The surface covered by this nanobody was a largely helical patch of the bacterial regulatory protein GemA, where aspartates and glutamines lay beside a cluster of hydrophobic side chains. Every structure here, and every rise or fall in binding, was computed rather than measured.

Target sequence: MTTNDSPEQRRRDLAMIHLAKKELNLDDDMYRDILQQCCQAESAAELDAPNRRKLLAFFRGRGWGRRDHTQKRPKNINLPDRSRLLRKIGALLAEARRPWSYADTLAKRMYKVDSLTFCKPEHLNGIIAALVKDAQRHGRRTA

Starting nanobody: QVQLVESGGGLVQPGRSLRLSCAASGYPISKLAMAWYRQAPGKQRELVASIYISGRTDYADSVKGRFTISRDNGKNTVYLQMNSLKPEDTAVYYCNVRFFDYWGQGTQVTVSS

Backbone model:
């Protein structure tokens, strides 16, 4: 039986998972609950390769890892509404040279959610509106 | 797939209490982080209370000391006990599997004299 789970791939996956936890500002209880809900596991060390990739996909579906200002969405993405809204947020942040944490702060302030990962589409729309108003006040591109 | 059905909403006078229920089916709530959100007319949906798989609870500042989230794993049901209700608590209340996009249909709570 052939597997594609090398020790190097495992190390890379775990490093990315730990980075996602930090960048999404997940405390231990939130992180543990996500592991249990997503992968039925108590720690990332338990995860096999498919589950490590499933968890990373979950984080990416919630907007983790977006630093580019316009592109990098593969076509035929299976997360249409949320992906489009996060792409727009990312473009507005990139044009303003602001980090994703700026939008997390907006989510906390405007909607009392811990990060963009936990925003519903209506929250993401409100954040977009705020970013567009800021861009307009400063003459930045919004389209 | 988990399905969530909220109940227990209604019209109550200020200072009174209500208990909301969220019956879950399709998955054990003992393995889920659960939350209550609310949305008042013209406002954005906001987190009210959450209960972690561990049993830890968190509350919005506006409801601390008045609201209690709890669960009964045997009935696969999450509760929101709402005491000392105020007119500003008027909203549709939604049950949610925290961190995921599983929502109930909502139950209306109206607090008015």
């Amino acid at each position: 039986m052939t597997t594609n789970d090398s020790p190097e791939q495992r190390r890379r996956d775990l490093a990315m998972i730990h980075l996602a936890k930090k960048e999404l500002n997940l405390d231990d209880d939130m992180y543990r609950d996500i592991l249990q809900q997503c992968c039925q596991a108590e720690s990332a060390a338990e995860l096999d390769a498919p589950n490590r990739r499933k968890l990373l996909a979950f984080f990416r579906g919630r907007g983790w890892g977006r630093r580019d200002h316009t592109q990098k969405r593969p076509k035929n993405i299976n997360l249409p509404d949320r992906s489009r809204l996060l792409r727009k947020i990312g473009a507005l942040l990139a044009e303003a040279r602001r980090p994703w944490s700026y939008a997390d702060t907006l989510a906390k302030r405007m909607y009392k959610v811990d990060s963009l990962t936990f925003c519903k589409p209506e929250h993401l729309n409100g954040i977009i509106a705020a970013l567009v108003k800021d861009a307009q006040r400063h003459g930045r591109r919004t389209a | 797939q988990v399905q969530l059905v909220e109940s227990g909403g209604g019209l109550v006078q200020p200072g009174r209490s209500l208990r909301l229920s969220c019956a879950a089916s399709g998955y054990p709530i003992s393995k889920l982080a659960m939350a209550w959100y609310r949305q008042a007319p013209g406002k954005q949906r906001e987190l009210v209370a959450s209960i972690y798989i561990s049993g830890r609870t968190d509350y919005a500042d506006s409801v601390k000391g008045r609201f209690t989230i709890s669960r009964d794993n045997g009935k696969n049901t999450v509760y929101l006990q709402m005491n000392s209700l105020k007119p500003e608590d008027t909203a549709v209340y939604y049950c949610n599997v925290r961190f995921f996009d599983y929502w109930g249909q909502g139950t209306q709570v109206t607090v008015s004299s």

Numbering runs sequentially along each chain, not by an antibody scheme. In the binder's first loop, CDR1, Leu32 and Ala33 met target Gln37. In CDR2, Tyr52 and Ile53 lay against target Asp33, while Arg56 formed salt bridges with target Asp27 and Asp29. CDR3 brought Phe99 and Phe100 onto the hydrophobic cluster. Each candidate was made by mutating the reference, the best binder so far, and was compared with it.

## Candidate 1

With Tyr27→Ile/Phe100→Tyr, binding was predicted to be poorer. Binder Tyr27 had only grazed target Gln40, whereas Phe100 had rested against target Gln37, Cys38 and Phe58. An added hydroxyl may have been hard to accommodate there, but the candidate had no reliable pose, and neither mutation could be blamed alone.

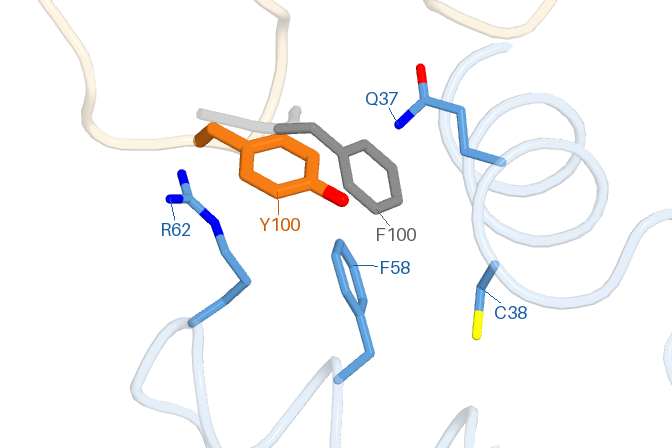
Phe100→Tyr, with the old side chain in gray, the new in orange, and target Gln37, Cys38, Phe58 and Arg62 in blue. These views use one predicted model apiece and draw its polar contacts as dashes; a bond that most other predictions lack is treated as absent in the text.

## Candidate 2

Tyr52→Val/Phe100→Asp left the reference as much the better predicted binder. Two aromatic rings disappeared together, including that of binder Tyr52, which had covered target Asp29, Met30 and Asp33. No convincing pose emerged. Valine probably reached too little of that surface, and aspartate would put a charge beside hydrophobic target Phe58.

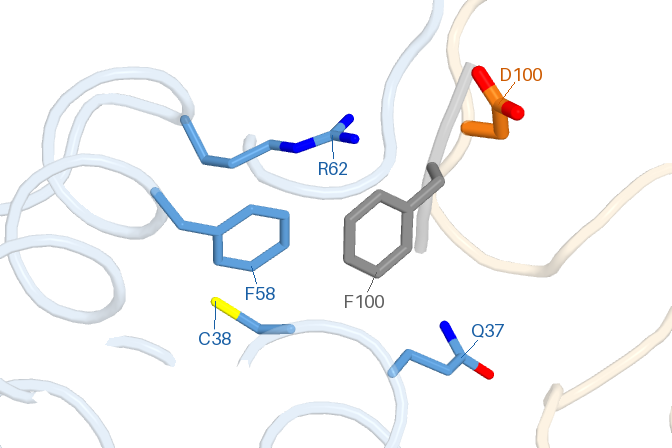
Phe100→Asp overlaid on the earlier pose, near target Gln37, Cys38, Phe58 and Arg62.

## Candidate 3

For Ala33→Ser/Tyr52→Phe, computed binding strength was higher than for the reference. In a shifted pose, binder Ser33 kept alanine's packing against target Asp33 and its backbone hydrogen bond to target Gln37, and added a hydrogen bond to that aspartate. Phe52 covered the same residues as tyrosine had. A small hydroxyl suits a neighbouring carboxylate, making serine the plausible contributor, although it was not tested alone. This candidate became the reference.

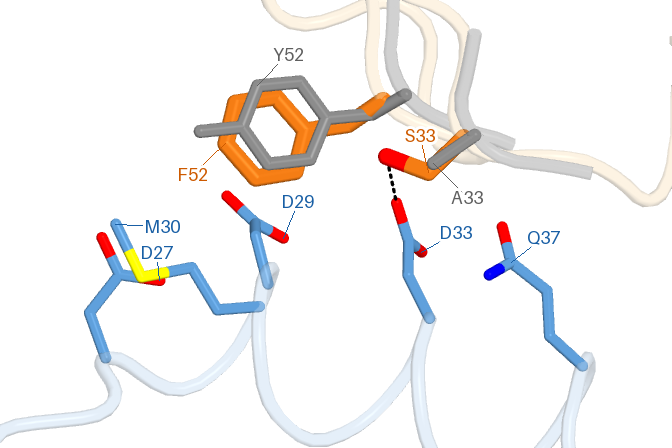
Ala33→Ser/Tyr52→Phe beside target Asp27, Asp29, Met30, Asp33 and Gln37.

## Candidate 4

Modelling suggested that Ile53→His/Arg98→His severely hindered recognition of GemA. Binder Ile53 had pressed against target Asp33 and Gln36, with its backbone hydrogen-bonded to the former, and the Arg98 backbone had bonded to target Gln37. Histidine could in principle keep both bonds, so its shape may have fitted badly, but without a dependable pose the cause stayed open.

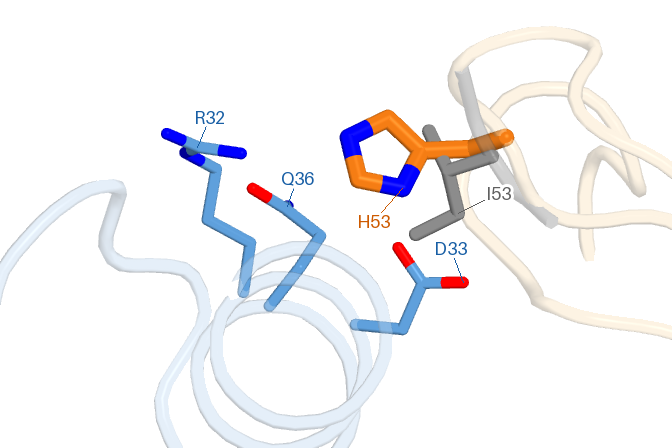
Ile53→His overlaid on the earlier pose, near target Arg32, Asp33 and Gln36.

## Candidate 5

When the binder took on Phe99→Arg, the result was a large predicted loss of binding. Phe99 had lain on target Met30 and Ile34, with a backbone hydrogen bond to target Arg62. The arginine candidate could not be placed with confidence. This single mutation suggested that the two nonpolar target side chains needed a hydrophobic partner and were poorly served by a charged one.

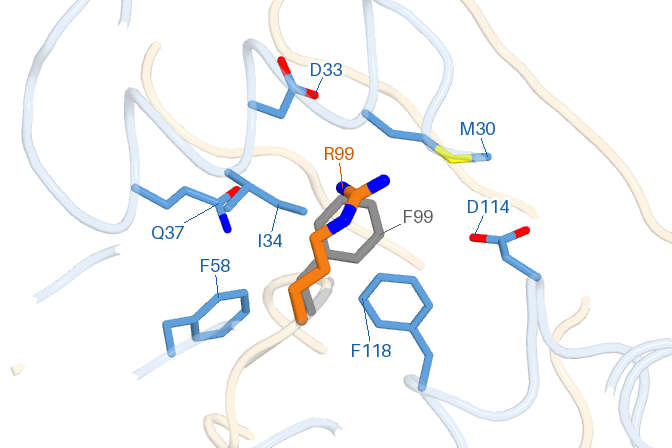
Phe99→Arg overlaid on the earlier pose, near target Met30, Ile34 and Phe58.

## Candidate 6

Introducing Arg98→Tyr/Asp101→Arg brought a steep decline in predicted binding and left no trustworthy pose. Binder Arg98 had bonded to the target through its backbone, and Asp101 had made no lasting contact, so the contacts explained little. A new ring and a reversed charge may have disturbed the loop presenting Phe99 and Phe100.

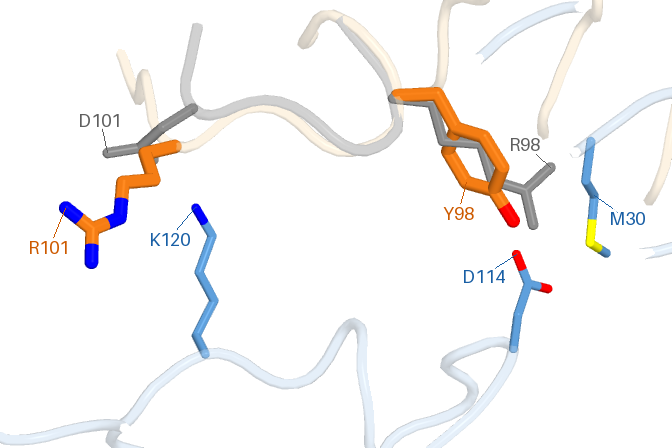
Arg98→Tyr/Asp101→Arg overlaid on the earlier pose, with target Met30, Asp114 and Lys120.

## Candidate 7

Once Lys31→Thr/Ser33→Gly was made, binding was expected to be poorer. Binder Lys31 had brushed target Gln36 and Gln37, while threonine brushed only the latter. The pose shifted, and Gly33 kept the backbone bond to target Gln37 but lost both the packing and the hydrogen bond with target Asp33. That loss seemed the likelier cause, though the pair was not separated.

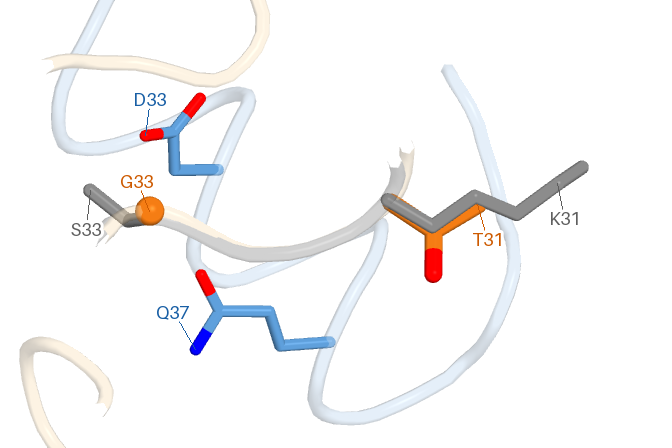
Lys31→Thr/Ser33→Gly near target Asp33 and Gln37, with the old binder overlaid on the new pose.

## Candidate 8

Against Arg98→Leu/Asp101→Glu, the reference remained by far the better binder in the prediction. The candidate had no settled pose, even though glutamate preserved the charge at binder position 101. Again the old contacts, just a backbone bond from Arg98 to target Gln37, did not account for the size of the drop.

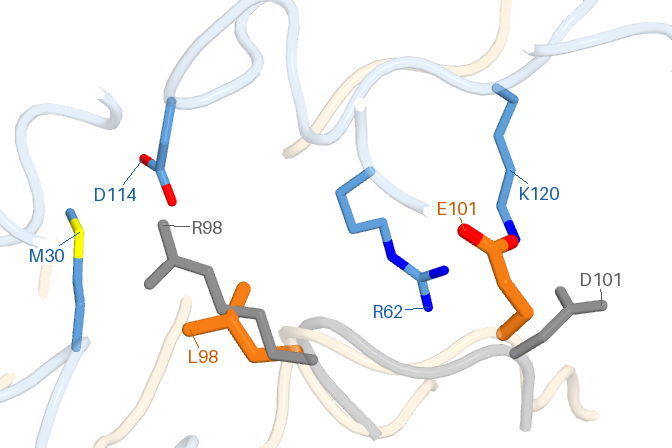
Arg98→Leu/Asp101→Glu overlaid on the earlier pose, with target Met30, Arg62, Asp114 and Lys120.

## Candidate 9

Modelled binding strength for Arg98→Gln came out higher than for the reference. The backbone bond to target Gln37 survived, the pose shifted, and binder Ser54 in CDR2 gained a hydrogen bond to target Asp29. Glutamine made no new contact itself, so the benefit was probably indirect. Flexible and polar but uncharged, it may have let the loops settle more favorably. Gln98 was carried forward with Ser33 and Phe52.

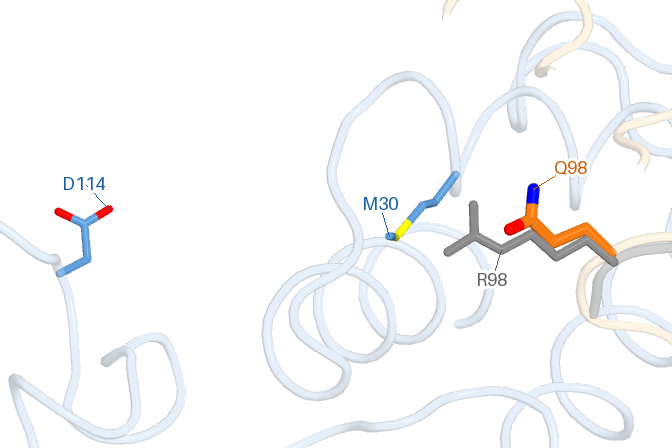
Arg98→Gln with target Met30 and Asp114.

## Candidate 10

The calculations indicated that Ser33→Tyr greatly impaired recognition. Binder Tyr33 kept the backbone bond to target Gln37 but left target Asp33. In a different pose, it lay against target Ile34 and Phe58 and hydrogen-bonded to target Arg62. The ring was presumably too large for serine's place, and its new contacts did not make up for the rearrangement.

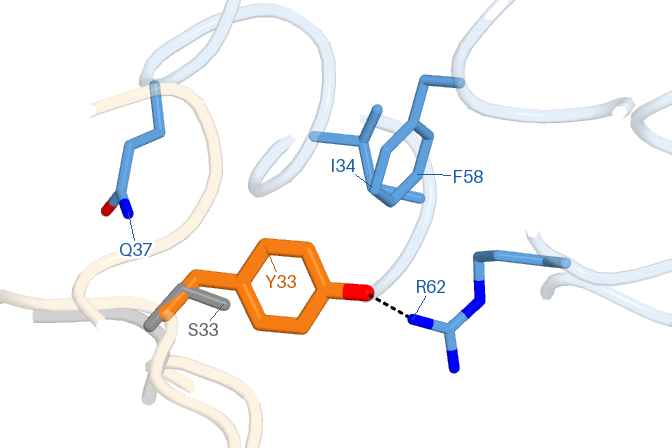
Ser33→Tyr near target Ile34, Gln37, Phe58 and Arg62, with the old binder overlaid on the new pose.

## Candidate 11

Giving the binder Ile53→Pro/Phe99→Ile resulted in a heavy loss of computed binding, with no reliable pose. Proline lacks the backbone NH that Ile53 presumably offered to target Asp33. Isoleucine at 99 remained hydrophobic but may have covered target Met30 and Ile34 less fully than a ring. Either mutation could have been responsible.

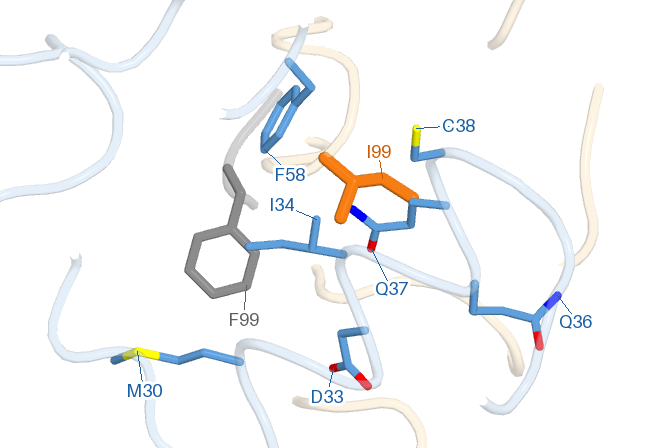
Phe99→Ile overlaid on the earlier pose, near target Met30, Ile34, Gln37 and Phe58.

## Candidate 12

Introducing Met34→Ile/Phe52→Tyr gave an improvement in predicted binding. Binder position 34 had no persistent target contact before or after, and the restored Tyr52 covered target Asp29, Met30 and Asp33 as phenylalanine had. The new contact appeared elsewhere, between binder Val97 and target Gln37. Position 34 usually points into a nanobody's core, so isoleucine may have adjusted the loops from within, but its share was not isolated. Both mutations entered the reference.

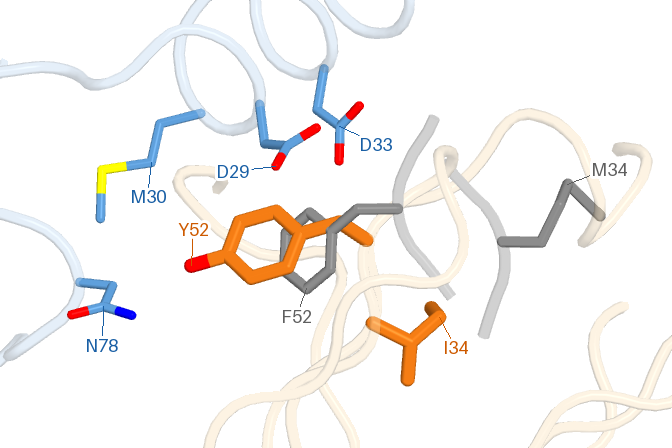
Met34→Ile/Phe52→Tyr with target Asp29, Met30, Asp33 and Asn78.

## Candidate 13

With Ile53→Ala, binding was predicted to be far poorer. Alanine kept the backbone bond to target Asp33 but lost the packing against it and target Gln36. As the pose shifted, binder Ser33 also lost its hydrogen bond to target Asp33. Binder Tyr27 gained hydrogen bonds to target Gln36 and contact with target Gln40, without compensating. Isoleucine's bulk appeared to help hold the neighbouring interactions in place.

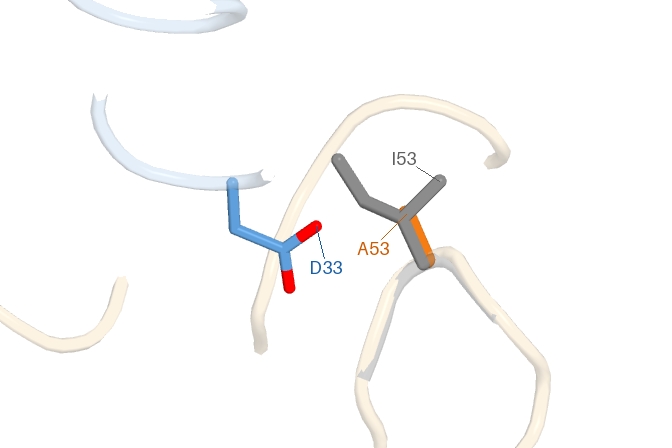
Ile53→Ala beside target Asp33, with the old binder overlaid on the new pose.

## Candidate 14

After Tyr27→Ile/Tyr52→Trp, the reference was still expected to be much the stronger binder. Binder Tyr27 had only skimmed target Gln36 and Gln40, while Tyr52 had sat against target Asp29, Met30 and Asp33. Tryptophan may have been too bulky there. However, the pose was uncertain, and Tyr27→Ile had also been part of an earlier losing pair.

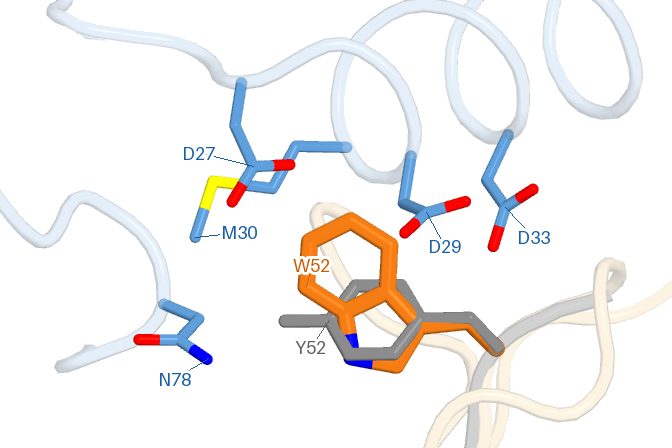
Tyr52→Trp overlaid on the earlier pose, near target Asp27, Asp29, Met30, Asp33 and Asn78.

## Candidate 15

For Tyr52→Leu, predicted binding strength was far below that of the reference. Leucine reached target Asp29 but no longer Met30 or Asp33. The pose shifted, binder Lys31 lost its packing against target Gln36, and binder Ser33 and Ser54 lost their hydrogen bonds to the target aspartates. A broad, flat ring seemed to support this whole region in a way that hydrophobicity alone did not.

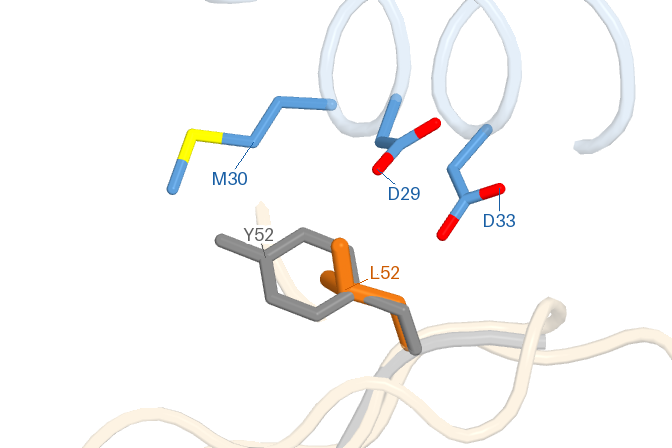
Tyr52→Leu near target Asp29, Met30 and Asp33, with the old binder overlaid on the new pose.

## What the predictions favored

Candidate 12 was the best overall, predicted to bind far better than the starting nanobody, with moderate confidence in its modelled interface. It carried Ala33→Ser/Met34→Ile/Arg98→Gln, position 52 having returned to tyrosine.

Final nanobody: QVQLVESGGGLVQPGRSLRLSCAASGYPISKLSIAWYRQAPGKQRELVASIYISGRTDYADSVKGRFTISRDNGKNTVYLQMNSLKPEDTAVYYCNVQFFDYWGQGTQVTVSS

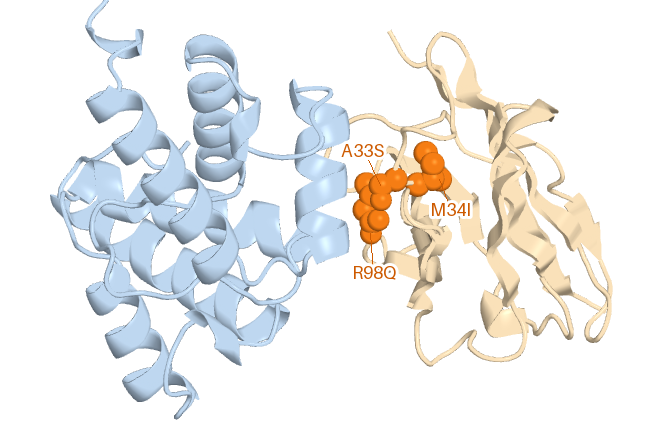
The final complex, with the target pale blue, the binder pale orange and side chains differing from the start as orange spheres.

The predictions favored a binder with tyrosine or phenylalanine at 52, lying across target Asp29, Met30 and Asp33, and with isoleucine's bulk and free backbone NH at 53. In CDR3 they favored keeping Phe99 over target Met30 and Ile34 and, on evidence from paired mutations only, Phe100 against target Gln37, Cys38 and Phe58.

Around this packing, the preferred design met the target's aspartates with small hydroxyl groups at binder positions 33 and 54 and a positive charge at 56, although the last two were never varied. Binder positions 33 and 98 held target Gln37 through their backbones, with glutamine preferred to arginine at 98.

The clearest things to avoid in the binder were a large ring at 33, loss of the ring at 52, a truncated side chain at 53 and a positive charge at 99. Proline at 53, more polar residues at 100 and joint changes at 98 and 101 also fared badly in the predictions, though only as parts of double mutations.